A site made mostly of proline-rich loops asks a binder to fit against uneven nonpolar surfaces while also satisfying exposed backbone groups and scattered carboxylates. Here such a site, on a bacterial cupin domain-containing protein, was paired with an antibody Fv. All structures and binding changes were computed from predicted interfaces, and none was measured.

Target sequence: MKLKGRSARVLAVIAGISFIPALAQNQSNHAESGHREIVLETAKSWNGTAYTHYPTGQPELTTIKLILAPHTALPWHTHPFPNSVYVLSGTLTLRDRDDGKTLVVHQGQAVGESVDVVHRGESGDEPTVLLITYAGTPGVPTSIPAKGEQAEY

Starting design: VH: QVQLQQSGPEDVKPGASVKISCKASGYDFALSEGKINWVKQSPGKGLEWLAHISPVGSANYNPSLKSRATLTVDKSSSTVYLELRSLTSEDSSVYYCARIGSVWSGGGFAYWGQGTTVTVSS VL: DIVMTQTPSSLPVSLGDQASISCRSSQSLRFTKTLILLEWYLQKPGQSPKLLIYKADDRASGVPDRFSGSGSGTDFTLKISRVEAEDLGIYYCFQTRQLPFTFGAGTKLELK

In silico complex, binder last:
Amino acid sequence: MKLKGRSARVLAVIAGISFIPALAQNQSNHAESGHREIVLETAKSWNGTAYTHYPTGQPELTTIKLILAPHTALPWHTHPFPNSVYVLSGTLTLRDRDDGKTLVVHQGQAVGESVDVVHRGESGDEPTVLLITYAGTPGVPTSIPAKGEQAEY
Amino acid sequence: QVQLQQSGPEDVKPGASVKISCKASGYDFALSEGKINWVKQSPGKGLEWLAHISPVGSANYNPSLKSRATLTVDKSSSTVYLELRSLTSEDSSVYYCARIGSVWSGGGFAYWGQGTTVTVSS
Amino acid sequence: DIVMTQTPSSLPVSLGDQASISCRSSQSLRFTKTLILLEWYLQKPGQSPKLLIYKADDRASGVPDRFSGSGSGTDFTLKISRVEAEDLGIYYCFQTRQLPFTFGAGTKLELK
């Protein structure tokens, strides 16, 4: 497993084995398999609340791109169904209002968001771009502001 | 602020089609997640939800339309269109468009168009 | 389809009266412990409907506090603590729990 073993095999192939007509094979195949990485797999939200079931009713997936200016705190809110939050760029701090738990989510990471628990997201010193997918139902809002939070009507 | 402006009244004959519009302003329609909903009000029958469409063109229809309606969206003009085909006198109604207050509102149609009267007469 | 049954169909009042309007759904409108998908609208003659209440008991912006919504599951009530002339018109309940979304038939609040 040492560099010497790999170098010796490479040199033996190049120098000792003659140029095999492997060049004709280089054009026959594109990438034949995908590479899979698990970015998120969870039965619980980031703050520890278990997901108990998918929502009842007709499913409707909604994916949004959410762009936060630096130093932005979203209103305190809940979600009525599960969602996945992926950080495309920047940094997201999640905050649970009731127990004070926080989590910092970095670029390239994802979390499962809370269902029916008051929380918010906060950006840091840089713009933050999120890709969010809600596992929802038509007619049900994706976000519900907490009592006392004002949303423009 | 947010406004929904509908096209003017339509007088049409039975069997014809009509296409009414709902133009959104005061927010970035193309980047919003809110759907434009259509509501019918016929004399003596109150309010009936007809359909909704998202800015990306995802639509759901009330089965009562019997596939006679098509919603379309033009992102560049921030306008949603409702086309009704094979009209009968039962389609004579006022048609409203509506949407939720904001993406963070938690529900409720806070914004309504002024209504478009469609009259189907022979 | 979820059937929304409003009672009464007409509610005669005097100004200053308390008014109570009932709406019953054929299925539960609860989505979560805290979310009930029931709304109330008022429509005055010649006007578009106006949102009064959403989530069963939350007043929309600009709605006076004499309006209150209550209820859970399938039985809902809109109360007006002291009726004013501007409150006259037709009240509709509306559900968005399940497609197709459905209105009640309406309750006309009118002077005796």

Numbering is sequential along each chain. Binder residues are marked heavy or light, and unmarked residues belong to the target.

In the starting model, light Phe31 of CDR-L1 lay against Pro55, Pro80, Phe81, Thr137 and Val140, while CDR-L3 covered Pro138 and Gly139. Heavy Trp104 of CDR-H3 rested on Leu74, His77 and Ser143, and heavy Lys35 of CDR-H1 formed a salt bridge with Glu60.

The predicted effect of light phenylalanine 31 to leucine on binding was negative. The leucine still reached Pro55 and Val140 but lost Pro80, Phe81 and Thr137. A flat aromatic ring suits both proline rings and other aromatics, so the reduced packing may have contributed. The starting design was retained.

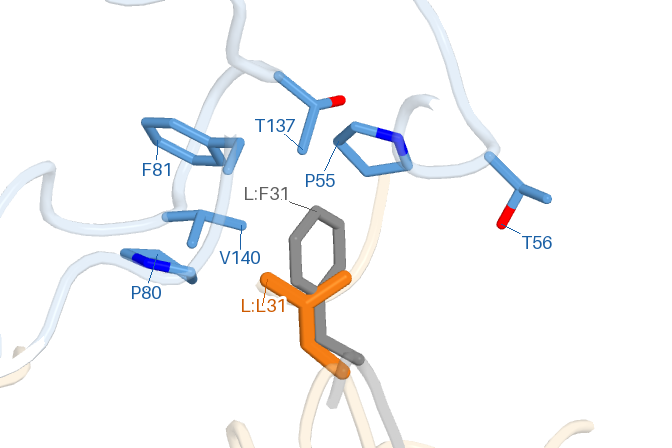
Light phenylalanine 31 to leucine is shown with the old side chain gray, the new one orange, and target residues including Pro55, Pro80, Phe81 and Val140 blue. In every panel, a dashed line is a polar contact in that particular model; some don't hold up in repeat predictions, and the text doesn't count them.

With light phenylalanine 101 to alanine, predicted binding stayed put. This CDR-L3 position gave up its packing against Pro138 and Gly139, and light Thr96 lost both its packing and its hydrogen bond at the Gly139 backbone. The contacts did not explain why these losses cost so little. The substitution was not kept.

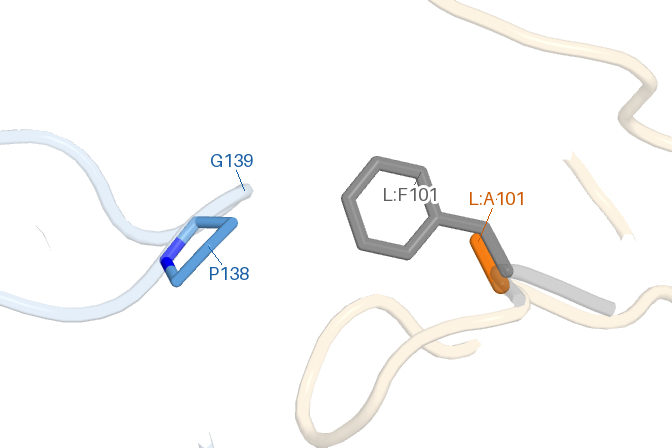
Light phenylalanine 101 to alanine is shown beside target Pro138 and Gly139.

The computed binding outcome for light leucine 37 to valine, relative to the starting design, was a gain. The CDR-L1 leucine had pressed against Val140, whereas the shorter valine only grazed Gly139 and Val140. Less bulk may have let this target loop sit more comfortably against the light chain. This candidate became the best design so far.

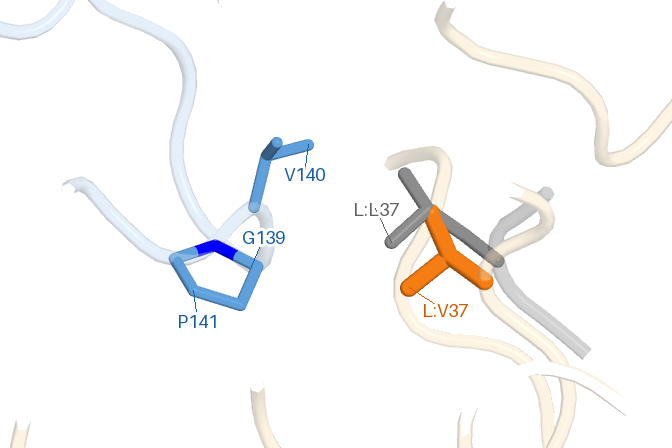
Light leucine 37 to valine is shown with target Gly139, Val140 and Pro141.

The combined effect of heavy glutamate 33 to isoleucine, serine 102 to arginine and glycine 106 to alanine on modelled binding was neutral. In CDR-H1, the isoleucine lay against Ile64 as the glutamate had. In CDR-H3, the arginine kept a marginal contact with Glu152 but not Tyr153, and the alanine lost the glycine's faint contacts with Pro141 and Ser143 through Pro145. Light Thr34 gained packing against Asp116. Any benefit of a nonpolar partner for Ile64 went unseen in this combination, which was set aside.

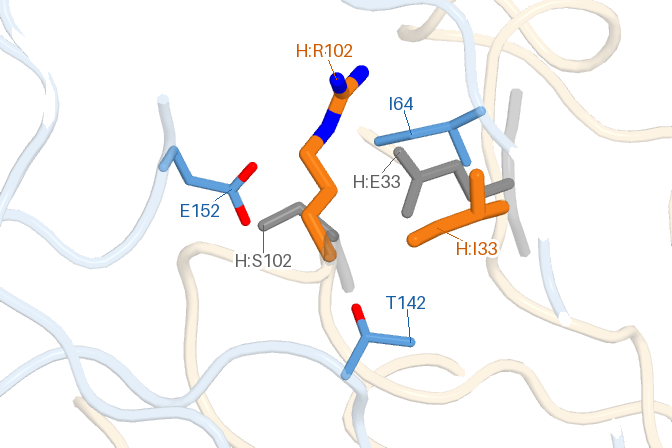
Heavy serine 102 to arginine and glutamate 33 to isoleucine are shown with target Ile64, Thr142 and Glu152.

With heavy serine 102 to glutamate, serine 105 to threonine and glycine 107 to leucine, all in CDR-H3, predicted binding held level. The glutamate lost the serine's fleeting contacts with Glu152 and Tyr153, and the threonine still brushed Pro145 but no longer Ala151. The leucine settled against Pro141, which the glycine had only skimmed, and light Thr32 and light Thr34 gained hydrogen bonds to Asp116. Gains and losses may have cancelled, and the candidate was dropped.

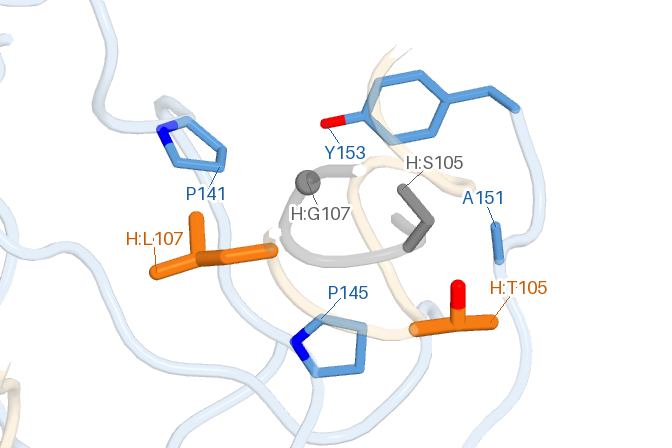
Heavy serine 105 to threonine and glycine 107 to leucine are shown with target Pro141, Pro145, Ala151 and Tyr153.

For heavy glycine 101 to valine with light threonine 32 to asparagine and light lysine 55 to serine, the predicted outcome against the best design so far was a wash. The CDR-H3 valine came just within reach of Tyr153. The CDR-L1 asparagine traded packing against Pro80 for a hydrogen bond to Asp116, and the CDR-L2 serine lost the contact that the long lysine had made with Ile144. None of these was carried forward.

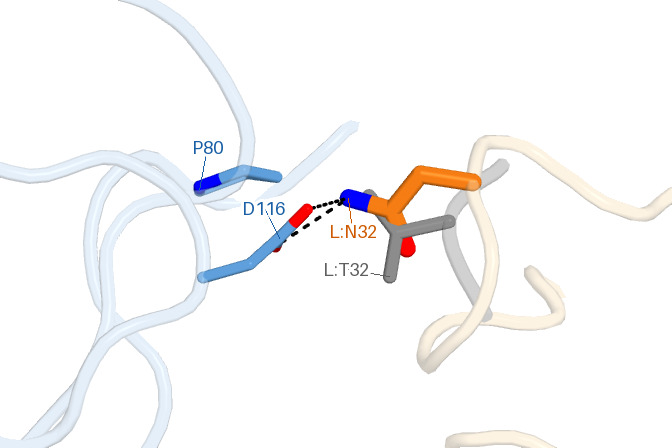
Light threonine 32 to asparagine is shown with target Pro80 and Asp116.

The effect of heavy glycine 34 to leucine, arginine 99 to methionine and serine 102 to arginine on computed binding was positive. Neither heavy position 34 in CDR-H1 nor heavy position 99 in CDR-H3 made steady contact with the target, before or after. The new arginine grazed Glu152 and lost the serine's slight contact with Tyr153, while light Thr34 gained packing against Asp116. Those changes had also appeared in the earlier, neutral candidate carrying heavy Arg102, so the contacts did not explain the gain. The two nonpolar residues may have helped shape the heavy loops, but no substitution was tested alone. All three joined light Val37 in the best design so far.

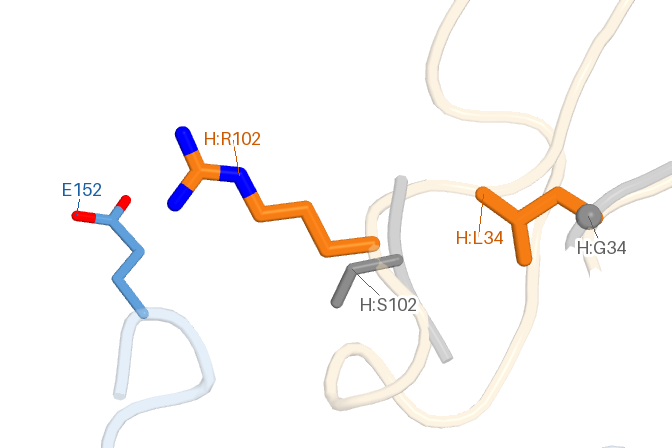
Heavy serine 102 to arginine and glycine 34 to leucine are shown with target Glu152.

With light phenylalanine 31 to valine, predicted binding stayed about where it was. The valine kept Phe81 and Val140 but lost Pro55, Pro80 and Thr137. Given the loss with leucine, this argued against a simple dependence on size or aromaticity. Retaining Phe81 may have mattered, although the two substitutions were made in different backgrounds. The phenylalanine remained.

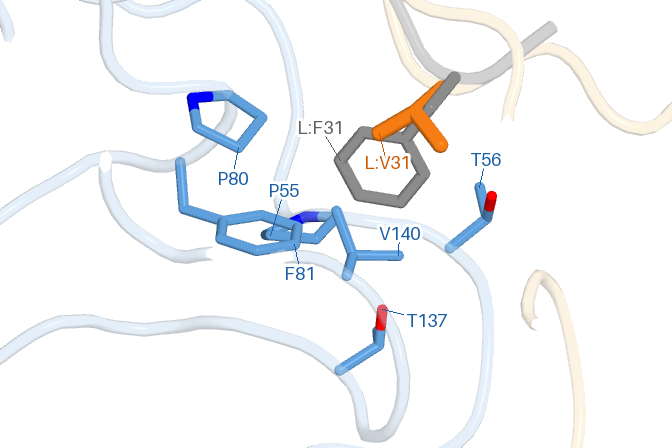
Light phenylalanine 31 to valine is shown with target residues including Pro55, Pro80, Phe81 and Val140.

The modelled binding outcome for light lysine 33 to alanine, compared with the best design so far, was a draw. The backbone hydrogen bond from this CDR-L1 residue to Asp116 gave way to a marginal contact. The flanking light Thr32 and light Thr34 also bonded to Asp116, which may have made that interaction dispensable. The lysine was retained.

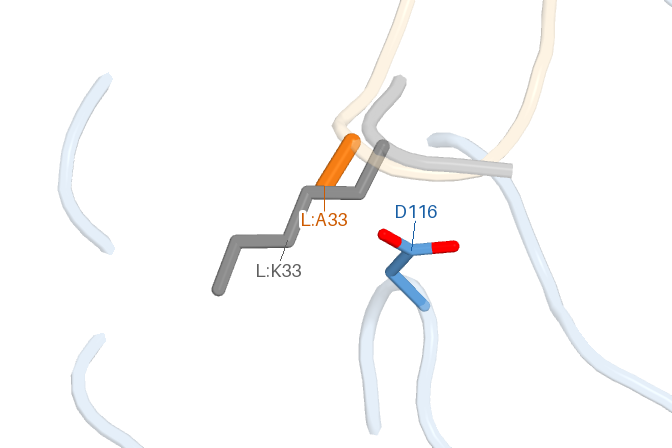
Light lysine 33 to alanine is shown beside target Asp116.

The predicted effect of heavy serine 105 to threonine with light phenylalanine 31 to tyrosine and light threonine 32 to serine was neutral. Heavy Thr105 lay against Glu152, whereas the serine had only brushed Pro145. Light Tyr31 preserved the ring's packing and added a hydrogen bond to Thr137. Light Ser32 still bonded to Asp116 but, lacking the methyl group, lost Pro80. The added contacts brought no net advantage, and the candidate was not adopted.

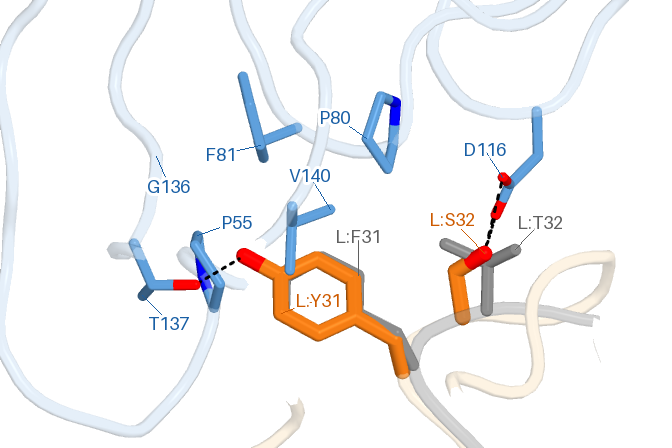
Light phenylalanine 31 to tyrosine and threonine 32 to serine are shown with target residues including Pro80, Phe81, Asp116 and Thr137.

With heavy serine 58 to lysine, heavy valine 103 to threonine and light arginine 97 to asparagine, computed binding hardly moved. The CDR-H2 lysine just reached Glu60, where the serine had made no steady contact. The CDR-H3 threonine kept a faint contact with Ser143 but not Thr142, and the shorter CDR-L3 asparagine lost the hydrogen bond to Thr56. Elsewhere, heavy Glu33 bonded to Thr142, heavy Lys35 bonded to the Pro138 backbone, and heavy His52 leaned on Pro138, perhaps offsetting that loss. The best design so far was unchanged.

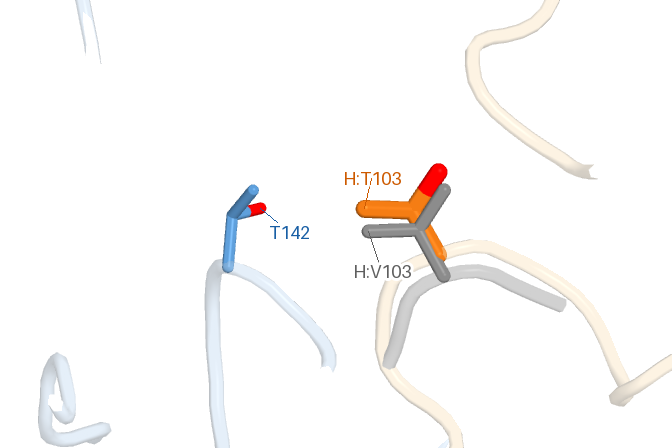
Heavy valine 103 to threonine is shown beside target Thr142.

For light threonine 34 to asparagine, the predicted binding outcome against the best design so far was a wash. Both residues lay against Asp116 and formed a hydrogen bond with it, suggesting that a hydroxyl and an amide served this carboxylate similarly. The threonine stayed.

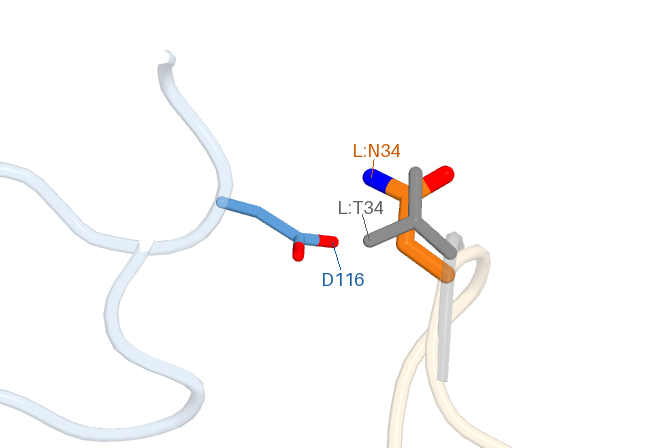
Light threonine 34 to asparagine is shown beside target Asp116.

The effect of heavy serine 58 to asparagine on modelled binding was neutral. The previously unengaged position gained a hydrogen bond to Glu60, and heavy Glu33 gained one to Thr142. Such bonds replace bonds to water, which may explain why they added so little. The substitution was not kept.

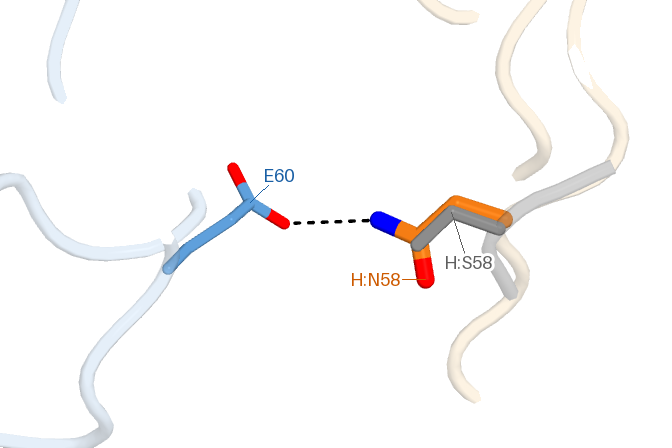
Heavy serine 58 to asparagine is shown beside target Glu60.

With light valine 37 to phenylalanine, predicted binding went down sharply. The ring pressed against Val140 and Pro141, where the valine had only grazed the loop. Although heavy Glu33 gained a hydrogen bond to Thr142, light Thr96 lost its bond and packing at Gly139, and light Phe101 lost Pro138. Similar CDR-L3 losses had been tolerated with light Ala101, so crowding of the target loop seemed a likelier cause than those losses alone. That reading also fitted the preference for valine over leucine. The valine was retained.

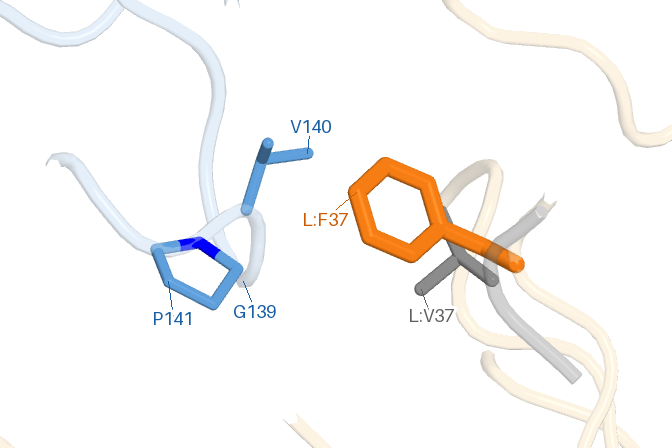
Light valine 37 to phenylalanine is shown with target Gly139, Val140 and Pro141.

The best design overall combined light leucine 37 to valine with heavy glycine 34 to leucine, arginine 99 to methionine and serine 102 to arginine. It was predicted to bind better than the start, and its interface was modelled with confidence.

Final design: VH: QVQLQQSGPEDVKPGASVKISCKASGYDFALSELKINWVKQSPGKGLEWLAHISPVGSANYNPSLKSRATLTVDKSSSTVYLELRSLTSEDSSVYYCAMIGRVWSGGGFAYWGQGTTVTVSS VL: DIVMTQTPSSLPVSLGDQASISCRSSQSLRFTKTLIVLEWYLQKPGQSPKLLIYKADDRASGVPDRFSGSGSGTDFTLKISRVEAEDLGIYYCFQTRQLPFTFGAGTKLELK

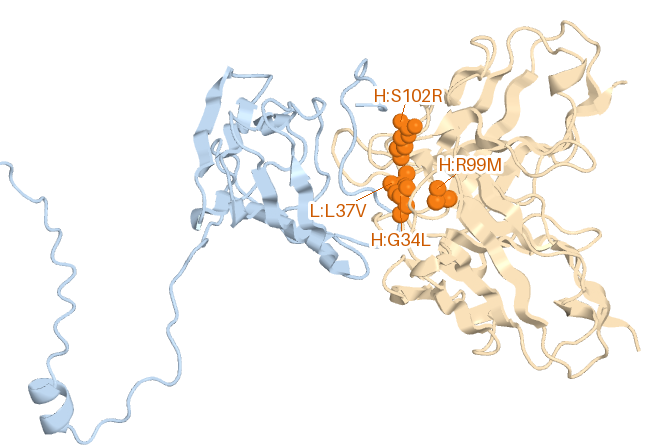
The final complex is shown with the target pale blue, the binder pale orange, and side chains that differ from the start as orange spheres.

Taken together, the predictions favored an interface with light Phe31 across the Pro80 and Phe81 patch, light Leu35 and light Lys55 against Ile144, and light Thr96, Leu99 and Phe101 over the target's Pro138 and Gly139. Hydrogen-bond donors at light positions 32 to 34 met Asp116, with some latitude in their identity. Heavy Trp104 lay against Pro75, His77, Ser143 and Ala151, and heavy Lys35 paired with Glu60, although neither was varied. The clearest preference was for a small nonpolar side chain at light position 37, while heavy Leu34, Met99 and Arg102 were favored as a set. The predictions argued against leucine at light position 31 and especially against a bulky ring at light position 37, and they gave little reward for added hydrogen bonds.